The target was Group-specific protein.

Target sequence: MQTVEDYLSFLHTKGFKLSEEAQGFIMFGQGYTGASDGIVNAAIEATIKHQLQFDGSYFVALLERLKEEEITDKKSAKAFMRKLQA

Starting minibinder sequence: SNEFFAATPADQVRQYRAVLLYLAFLVGRYRPKTLDELRARLDDILGKYPGNPYVRDLRRAVRAEAARSASVEELAAAVRAEVRRRLRALDQ

In silico complex, binder last:
Amino acid sequence: MQTVEDYLSFLHTKGFKLSEEAQGFIMFGQGYTGASDGIVNAAIEATIKHQLQFDGSYFVALLERLKEEEITDKKSAKAFMRKLQA
Amino acid sequence: SNEFFAATPADQVRQYRAVLLYLAFLVGRYRPKTLDELRARLDDILGKYPGNPYVRDLRRAVRAEAARSASVEELAAAVRAEVRRRLRALDQ
């Protein structure tokens, strides 16, 4: 289990330092959607892989779609987003 | 590319809501400090979705507010009000 904070710190160690704005929006989007840390972390990863950067609108759209599909575990979320982005 | 999110009317509404949420956050919590900077950020964000008619309409409305706003505070307030109105409409 990895919190959003731990994941953001991990990304920072890999050279992906998200701006304070991006980090604030991630927390905002998590609160708005009710997504778990695992779901949020999966959506961050998917956003960066697809957009080659963090994009807030894309990120929250992924969270909303996962909520609509009632996907609540990280593995299912990653699989779904992989298919969505193919 | 966000083409998948614009494939159906439902996808277009979802994309539009996401843009509205981001704009609400931007003008509320992490607002750029100058009018020119806010104008540029709004134009950049709203320009990412040229195939989405809802976002195109929002862009037109925001450009009108930007043209008549004299300060970053005035533009931020106008955008916030417009975004809140549109989010409420989506939730009905």
């Amino acid at each position: 289990m990895q919190t959003v904070e731990d994941y953001l710190s991990f990304l920072h160690t890999k050279g992906f330092k998200l701006s304070e704005e991006a980090q604030g929006f991630i927390m905002f989007g998590q609160g708005y959607t009710g997504a778990s840390d695992g779901i949020v972390n999966a959506a961050i990863e998917a956003t960066i892989k697809h957009q080659l950067q963090f994009d807030g609108s894309y990120f929250v759209a992924l969270l909303e779609r996962l909520k609509e599909e009632e996907i609540t575990d990280k593995k299912s979320a990653k699989a779904f987003m992989r298919k969505l982005q193919a | 590319s966000n083409e998948f999110f614009a494939a159906t009317p439902a996808d277009q509404v979802r994309q539009y809501r996401a843009v509205l949420l981001y704009l609400a956050f931007l003008v509320g919590r992490y607002r750029p400090k100058t009018l020119d900077e806010l104008r540029a950020r709004l134009d950049d964000i709203l320009g990412k979705y040229p195939g989405n008619p809802y976002v195109r309409d929002l862009r037109r409305a925001v450009r009108a507010e930007a043209a008549r706003s004299a300060s970053v505070e005035e533009l931020a307030a106008a955008v916030r009000a417009e975004v809140r109105r549109r989010l409420r409409a989506l939730d009905q």

All structures and binding effects described here were predicted by a model, and none is an experimental finding.

The first candidate carried Leu26Ile, at a position in the binder's first helix that only grazed target Glu21. The predicted call against the starting design, which served as the initial reference, was worse. The variant could not be placed reliably on the target, and so faint an original contact did not explain the loss.

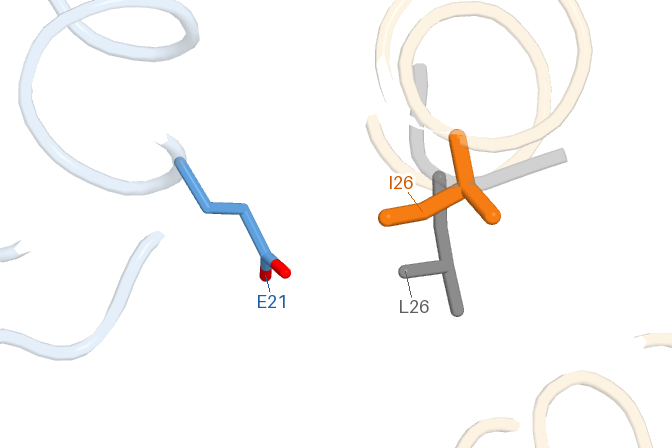
Leu26Ile beside target Glu21, with the old side chain in gray, the new one in orange and target residues in blue. The close-ups each come from a single predicted structure, whose polar contacts are dashed; only those that persist from model to model count as bonds in the text.

Tyr22Ser replaced a first-helix ring that hydrogen-bonded to target Glu21 and lay against target Phe25 and Gly56. In the prediction, this variant performed worse than the reference. Its binding geometry was uncertain, but serine was probably too short to cover the same surface.

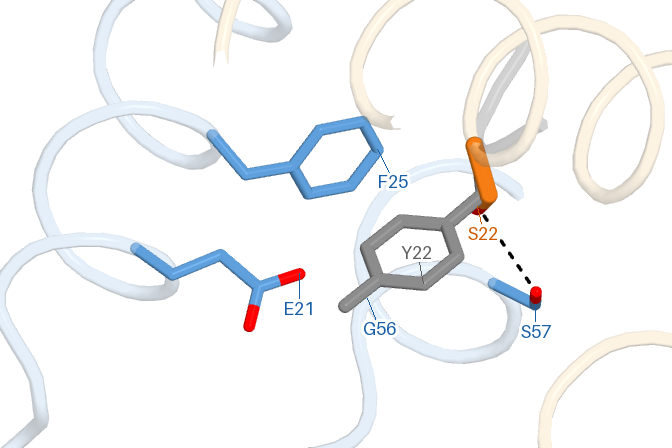
Tyr22Ser with target Glu21, Phe25, Gly56 and Ser57.

Arg17Ile+Tyr30His changed an arginine that formed a salt bridge with target Glu64 and a tyrosine that rested on target Glu21. Modeling suggested that the pair greatly loosened binding relative to the reference. No dependable complex emerged. Losing either the charge pair or the tyrosine's packing could have been responsible.

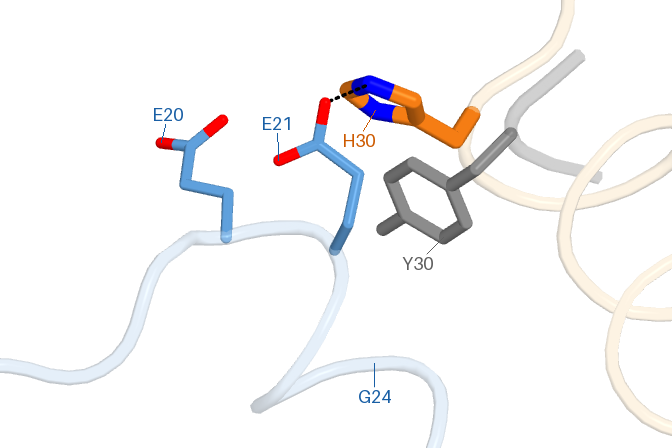
Tyr30His with target Glu20, Glu21 and Gly24.

In Val19Leu+Phe25Asn, the old valine hardly reached target Ser57, while the phenylalanine lay across target Glu21, Gly24, Phe25 and Phe28. Together the edits seemed to diminish predicted affinity sharply. The model found no convincing arrangement. Trading a broad ring for a small polar amide was a plausible cause, although that edit was not tested alone.

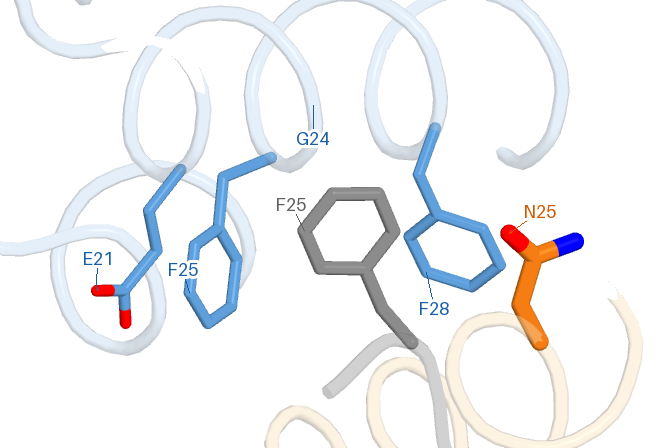
Binder edit Phe25Asn with target Glu21, Gly24, Phe25 and Phe28.

Glu3Leu+Tyr22Glu altered a loop residue with no lasting target contact and the tyrosine that touched target Glu21, Phe25 and Gly56. Under these edits, computed affinity moved upward, and the candidate became the reference. Leu3 still had no steady partner. Glu22 kept the packing on target Phe25 and Gly56 and added packing and a hydrogen bond with target Ser57, despite the nearby negative charge of target Asp55. Elsewhere, binder Arg17 gained a hydrogen bond to target Tyr32, binder Leu21 met target Phe28, and binder Phe5 left target Ala61. The bond to Ser57 may have outweighed the repulsion, but the two edits were not separated.

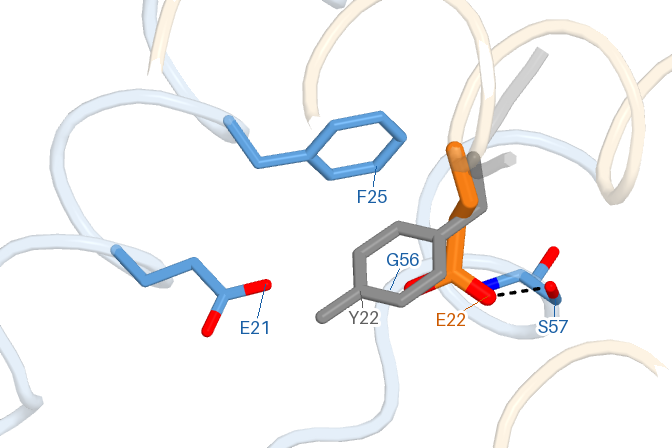
Tyr22Glu with target Glu21, Phe25, Gly56 and Ser57.

Phe5Trp+Leu26Lys changed two residues that, in the new reference, only brushed target Leu84 and Glu21, respectively. In this variant, the predicted association with the target was much weaker than in the reference. Yet Trp5 packed against target Tyr58, Ala61 and Leu62, and Lys26 against target Glu21, so the contacts did not account for the result.

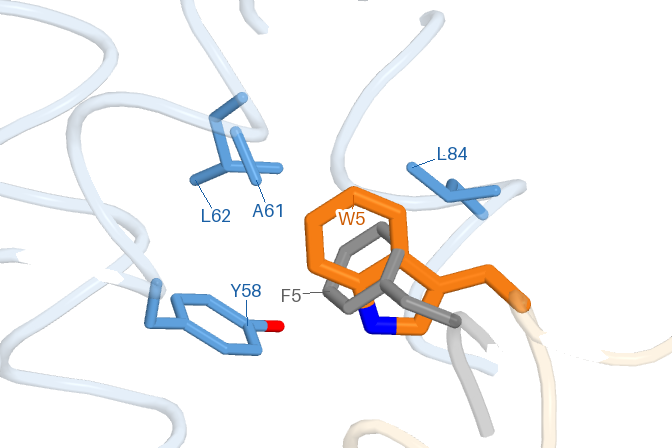
Phe5Trp with target Tyr58, Ala61, Leu62 and Leu84.

Asn2Ser+Phe4His lay in the binder's N-terminal loop, where the asparagine skimmed target Gln51 and Tyr58 and the phenylalanine leaned on target Tyr58 and Leu84. The predicted call was far worse. The variant's placement was unresolved. The more polar histidine may have suited this hydrophobic patch poorly, though the serine could also have contributed.

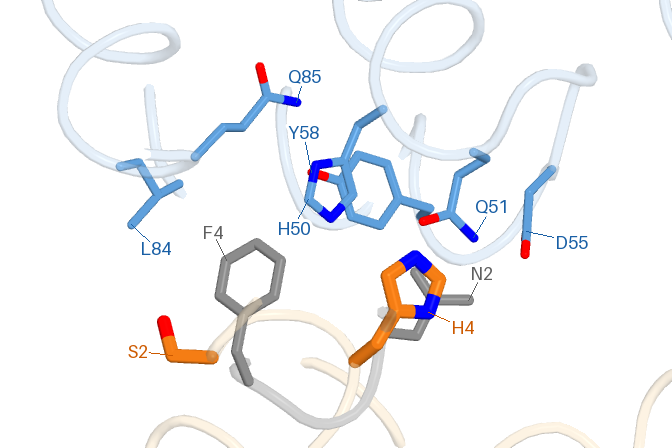
Asn2Ser+Phe4His laid onto the reference pose, with target His50, Gln51, Asp55, Tyr58, Leu84 and Gln85.

Arg41Lys+Asp91Val replaced a second-helix arginine, salt-bridged to target Glu21, and a fourth-helix aspartate in marginal contact with target Tyr32. The variant was predicted to perform far worse than the reference. Lys41 kept the bridge and packed against Glu21, while Val91 made no stable contact. Binder Tyr49 gained a hydrogen bond to target Ser57, but binder Phe4 lost its packing on target Tyr58 and binder Arg17 its hydrogen bond to target Tyr32. These indirect losses may have mattered, whichever edit caused them.

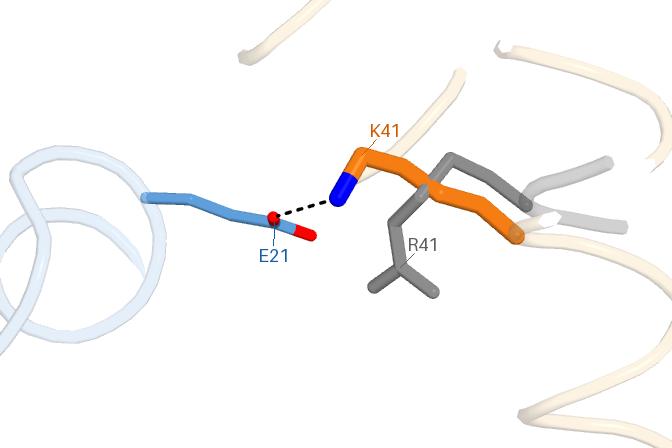
Arg41Lys with target Glu21.

Phe25Tyr added a hydroxyl to the binder ring that covered target Glu21, Gly24, Phe25 and Phe28. The modeled complex suggested tighter binding, and the edit was carried into the reference. Tyrosine covered the same residues, while binder Glu22 now sat near target Glu21 and no longer packed against target Ser57. These shifts did not clearly explain the gain, although a ring with a polar tip might suit a patch that is partly aromatic and partly charged.

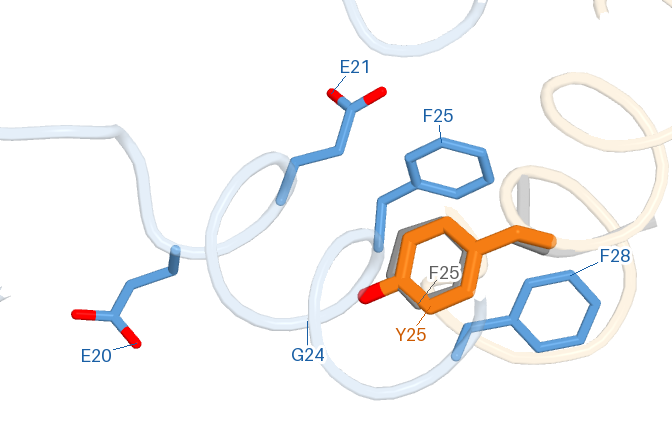
Binder edit Phe25Tyr with target Glu20, Glu21, Gly24, Phe25 and Phe28.

Glu22Lys reversed the charge of a residue that lay near target Glu21 and Asp55, touched target Phe25 and Gly56, and hydrogen-bonded to both the backbone and side chain of target Ser57. The edit seemed to reduce predicted affinity greatly. Lys22 formed a salt bridge with target Glu21 and still touched target Phe25, but lost Gly56 and Ser57. The bridge from binder Lys48 to target Asp55 also disappeared. Accepting hydrogen bonds from Ser57, which a lysine side chain cannot do, apparently counted for more than complementing the local charge.

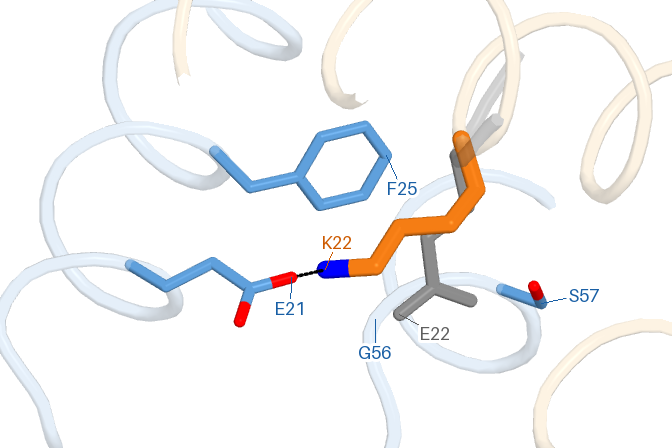
Glu22Lys with target Glu21, Phe25, Gly56 and Ser57.

Ala18Gln+Arg29Leu changed first-helix residues that sat against target Ser57 and Phe28, respectively. Under this pair, computed affinity moved steeply downward. No trustworthy pose was obtained. Glutamine may have crowded a close approach between the helices, or leucine may have lacked the arginine's reach.

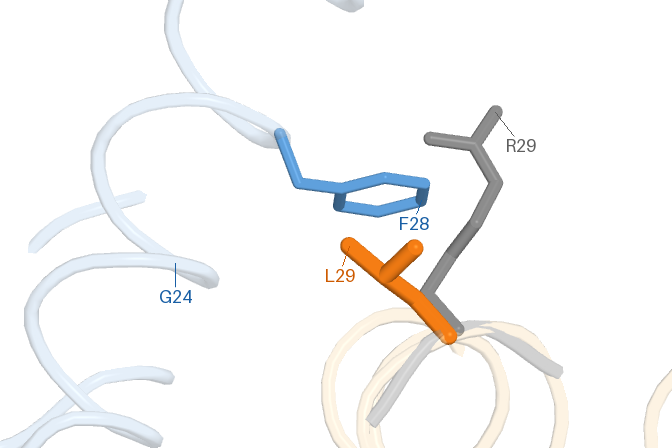
Arg29Leu laid onto the reference pose, with target Gly24 and Phe28.

Tyr25Ser+Tyr30Asn exchanged two rings that both contacted target Glu21, with Tyr25 also spanning target Gly24, Phe25 and Phe28. In this variant, the modeled hold on the target was far weaker than in the reference. New contacts could not be assigned with confidence. As in the candidate containing Phe25Asn, the result fitted a need for an aromatic residue at binder position 25, but again a second edit clouded the reading.

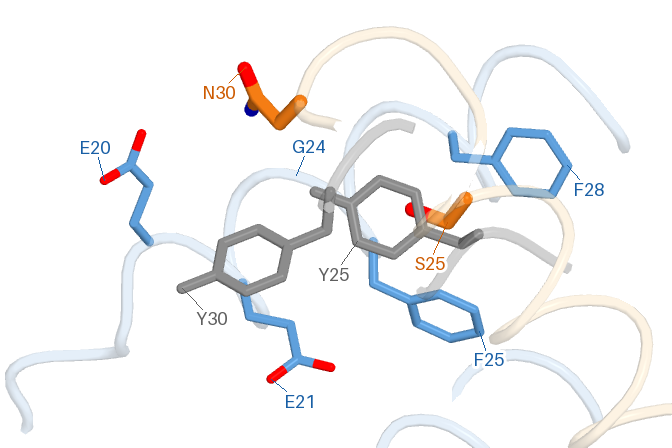
Tyr25Ser+Tyr30Asn with target Glu20, Glu21, Gly24, Phe25 and Phe28.

Leu21Phe enlarged a first-helix residue nestled against target Tyr32 and Val60. The model's call was far worse. Phe21 retained Tyr32 but not Val60, and binder Tyr25 lost its packing on target Glu21, to which binder Glu22 was also no longer close. The rigid ring probably fitted poorly and disturbed its neighbors along the helix.

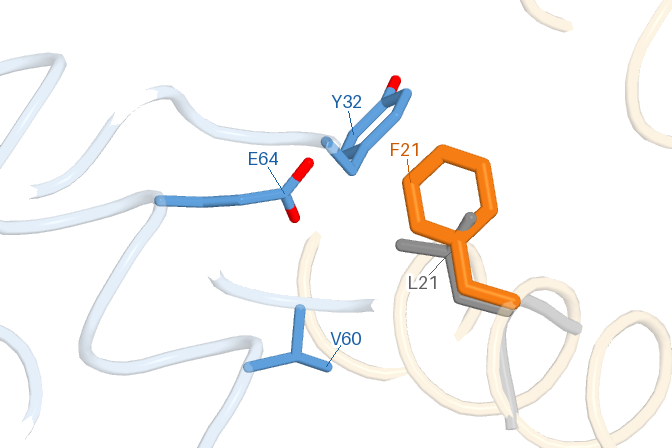
Leu21Phe with target Tyr32, Val60 and Glu64.

Val19Ser changed a first-helix residue that made only glancing contact with target Ser57. It seemed to leave predicted affinity about intact, and the reference kept its valine. Ser19 touched Ser57 just as lightly, while binder Glu22 regained packing there and was no longer near target Glu21. Position 19 was probably too peripheral for this swap to matter.

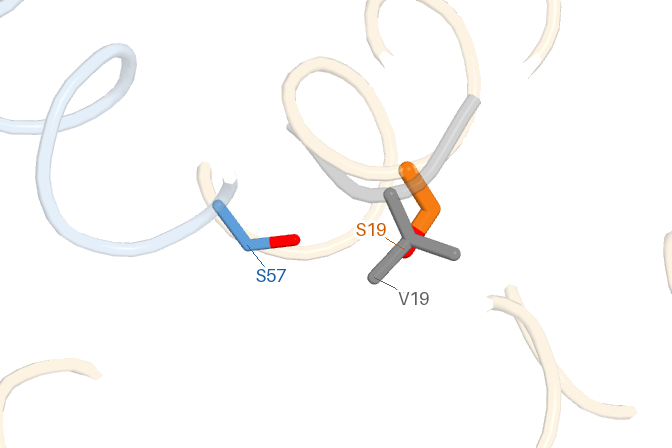
Val19Ser with target Ser57.

Ile45Tyr replaced a second-helix residue that scarcely met target Glu21. In the prediction, the variant performed far worse than the reference. It had no well-defined position on the target, so contacts offered no explanation. The bulkier tyrosine might have upset packing between the binder's own helices.

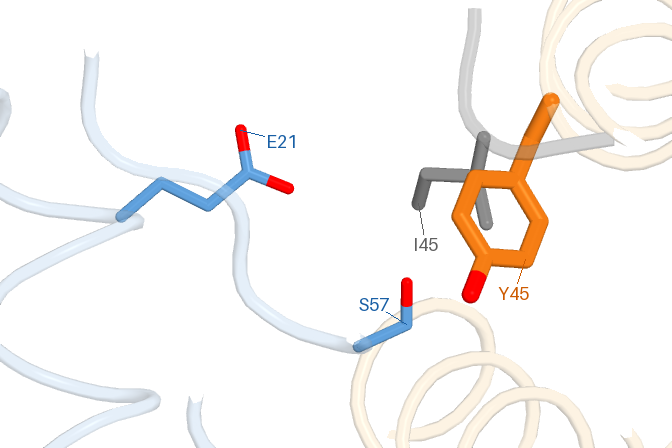
Ile45Tyr with target Glu21 and Ser57.

Gln15Met changed a first-helix residue with no persistent target contact. The modeled complex suggested much tighter binding, and this candidate became the reference. Met15 settled against target Ser57 and Ala61, binder Ala18 also reached Ala61, and binder Tyr25 gained hydrogen bonds to the backbone of target Glu21 and Phe25. Binder Lys48 lost its bridge to target Asp55, and binder Tyr49 its packing on target Ser57. The flexible, nonpolar methionine probably filled space over these small target side chains and helped seat the helix.

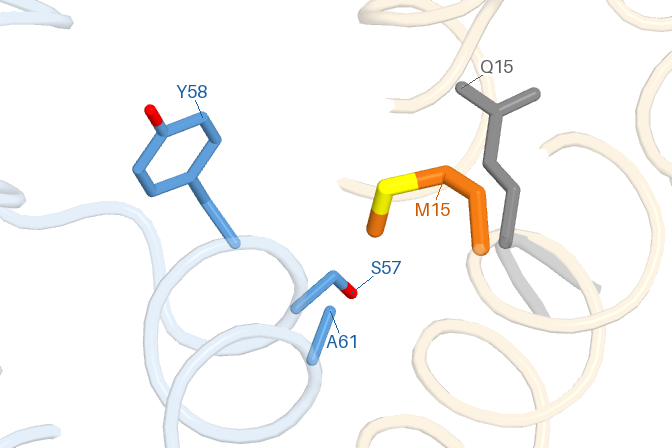
Gln15Met with target Ser57, Tyr58 and Ala61.

The best design overall carried Glu3Leu+Gln15Met+Tyr22Glu+Phe25Tyr and was predicted to bind far better than the start, with a confidently modeled interface.

Final sequence: SNLFFAATPADQVRMYRAVLLELAYLVGRYRPKTLDELRARLDDILGKYPGNPYVRDLRRAVRAEAARSASVEELAAAVRAEVRRRLRALDQ

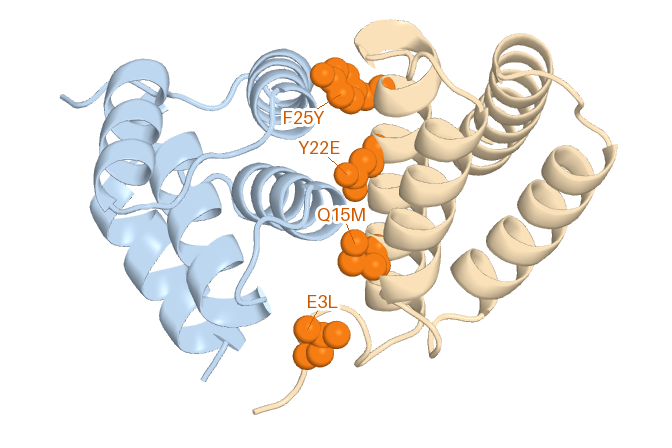
The final complex, with the target in pale blue, the binder in pale orange and side chains that differ from the start as orange spheres.

For this target, the predictions favored an interface carried by the binder's first helix. They favored a flexible nonpolar Met15 and a small Ala18 over target Ser57 and Ala61, leucine rather than phenylalanine at position 21 beside target Tyr32, a hydrogen-bond acceptor such as Glu22 reaching target Ser57, and an aromatic residue, preferably tyrosine, at position 25 across target Glu21, Gly24, Phe25 and Phe28. Around this core, binder Phe4 and Phe5 covered the patch including target Tyr58, Leu62 and Leu84, binder Tyr30 and Arg41 engaged target Glu21, and binder Arg14 paired with target Glu68.

The predictions disfavored serine or lysine at binder position 22, phenylalanine at 21, isoleucine at 26 and tyrosine at 45. Less firmly, because the edits came in pairs, they argued against enlarging Ala18 or putting smaller polar residues in place of the rings at 4, 25 and 30.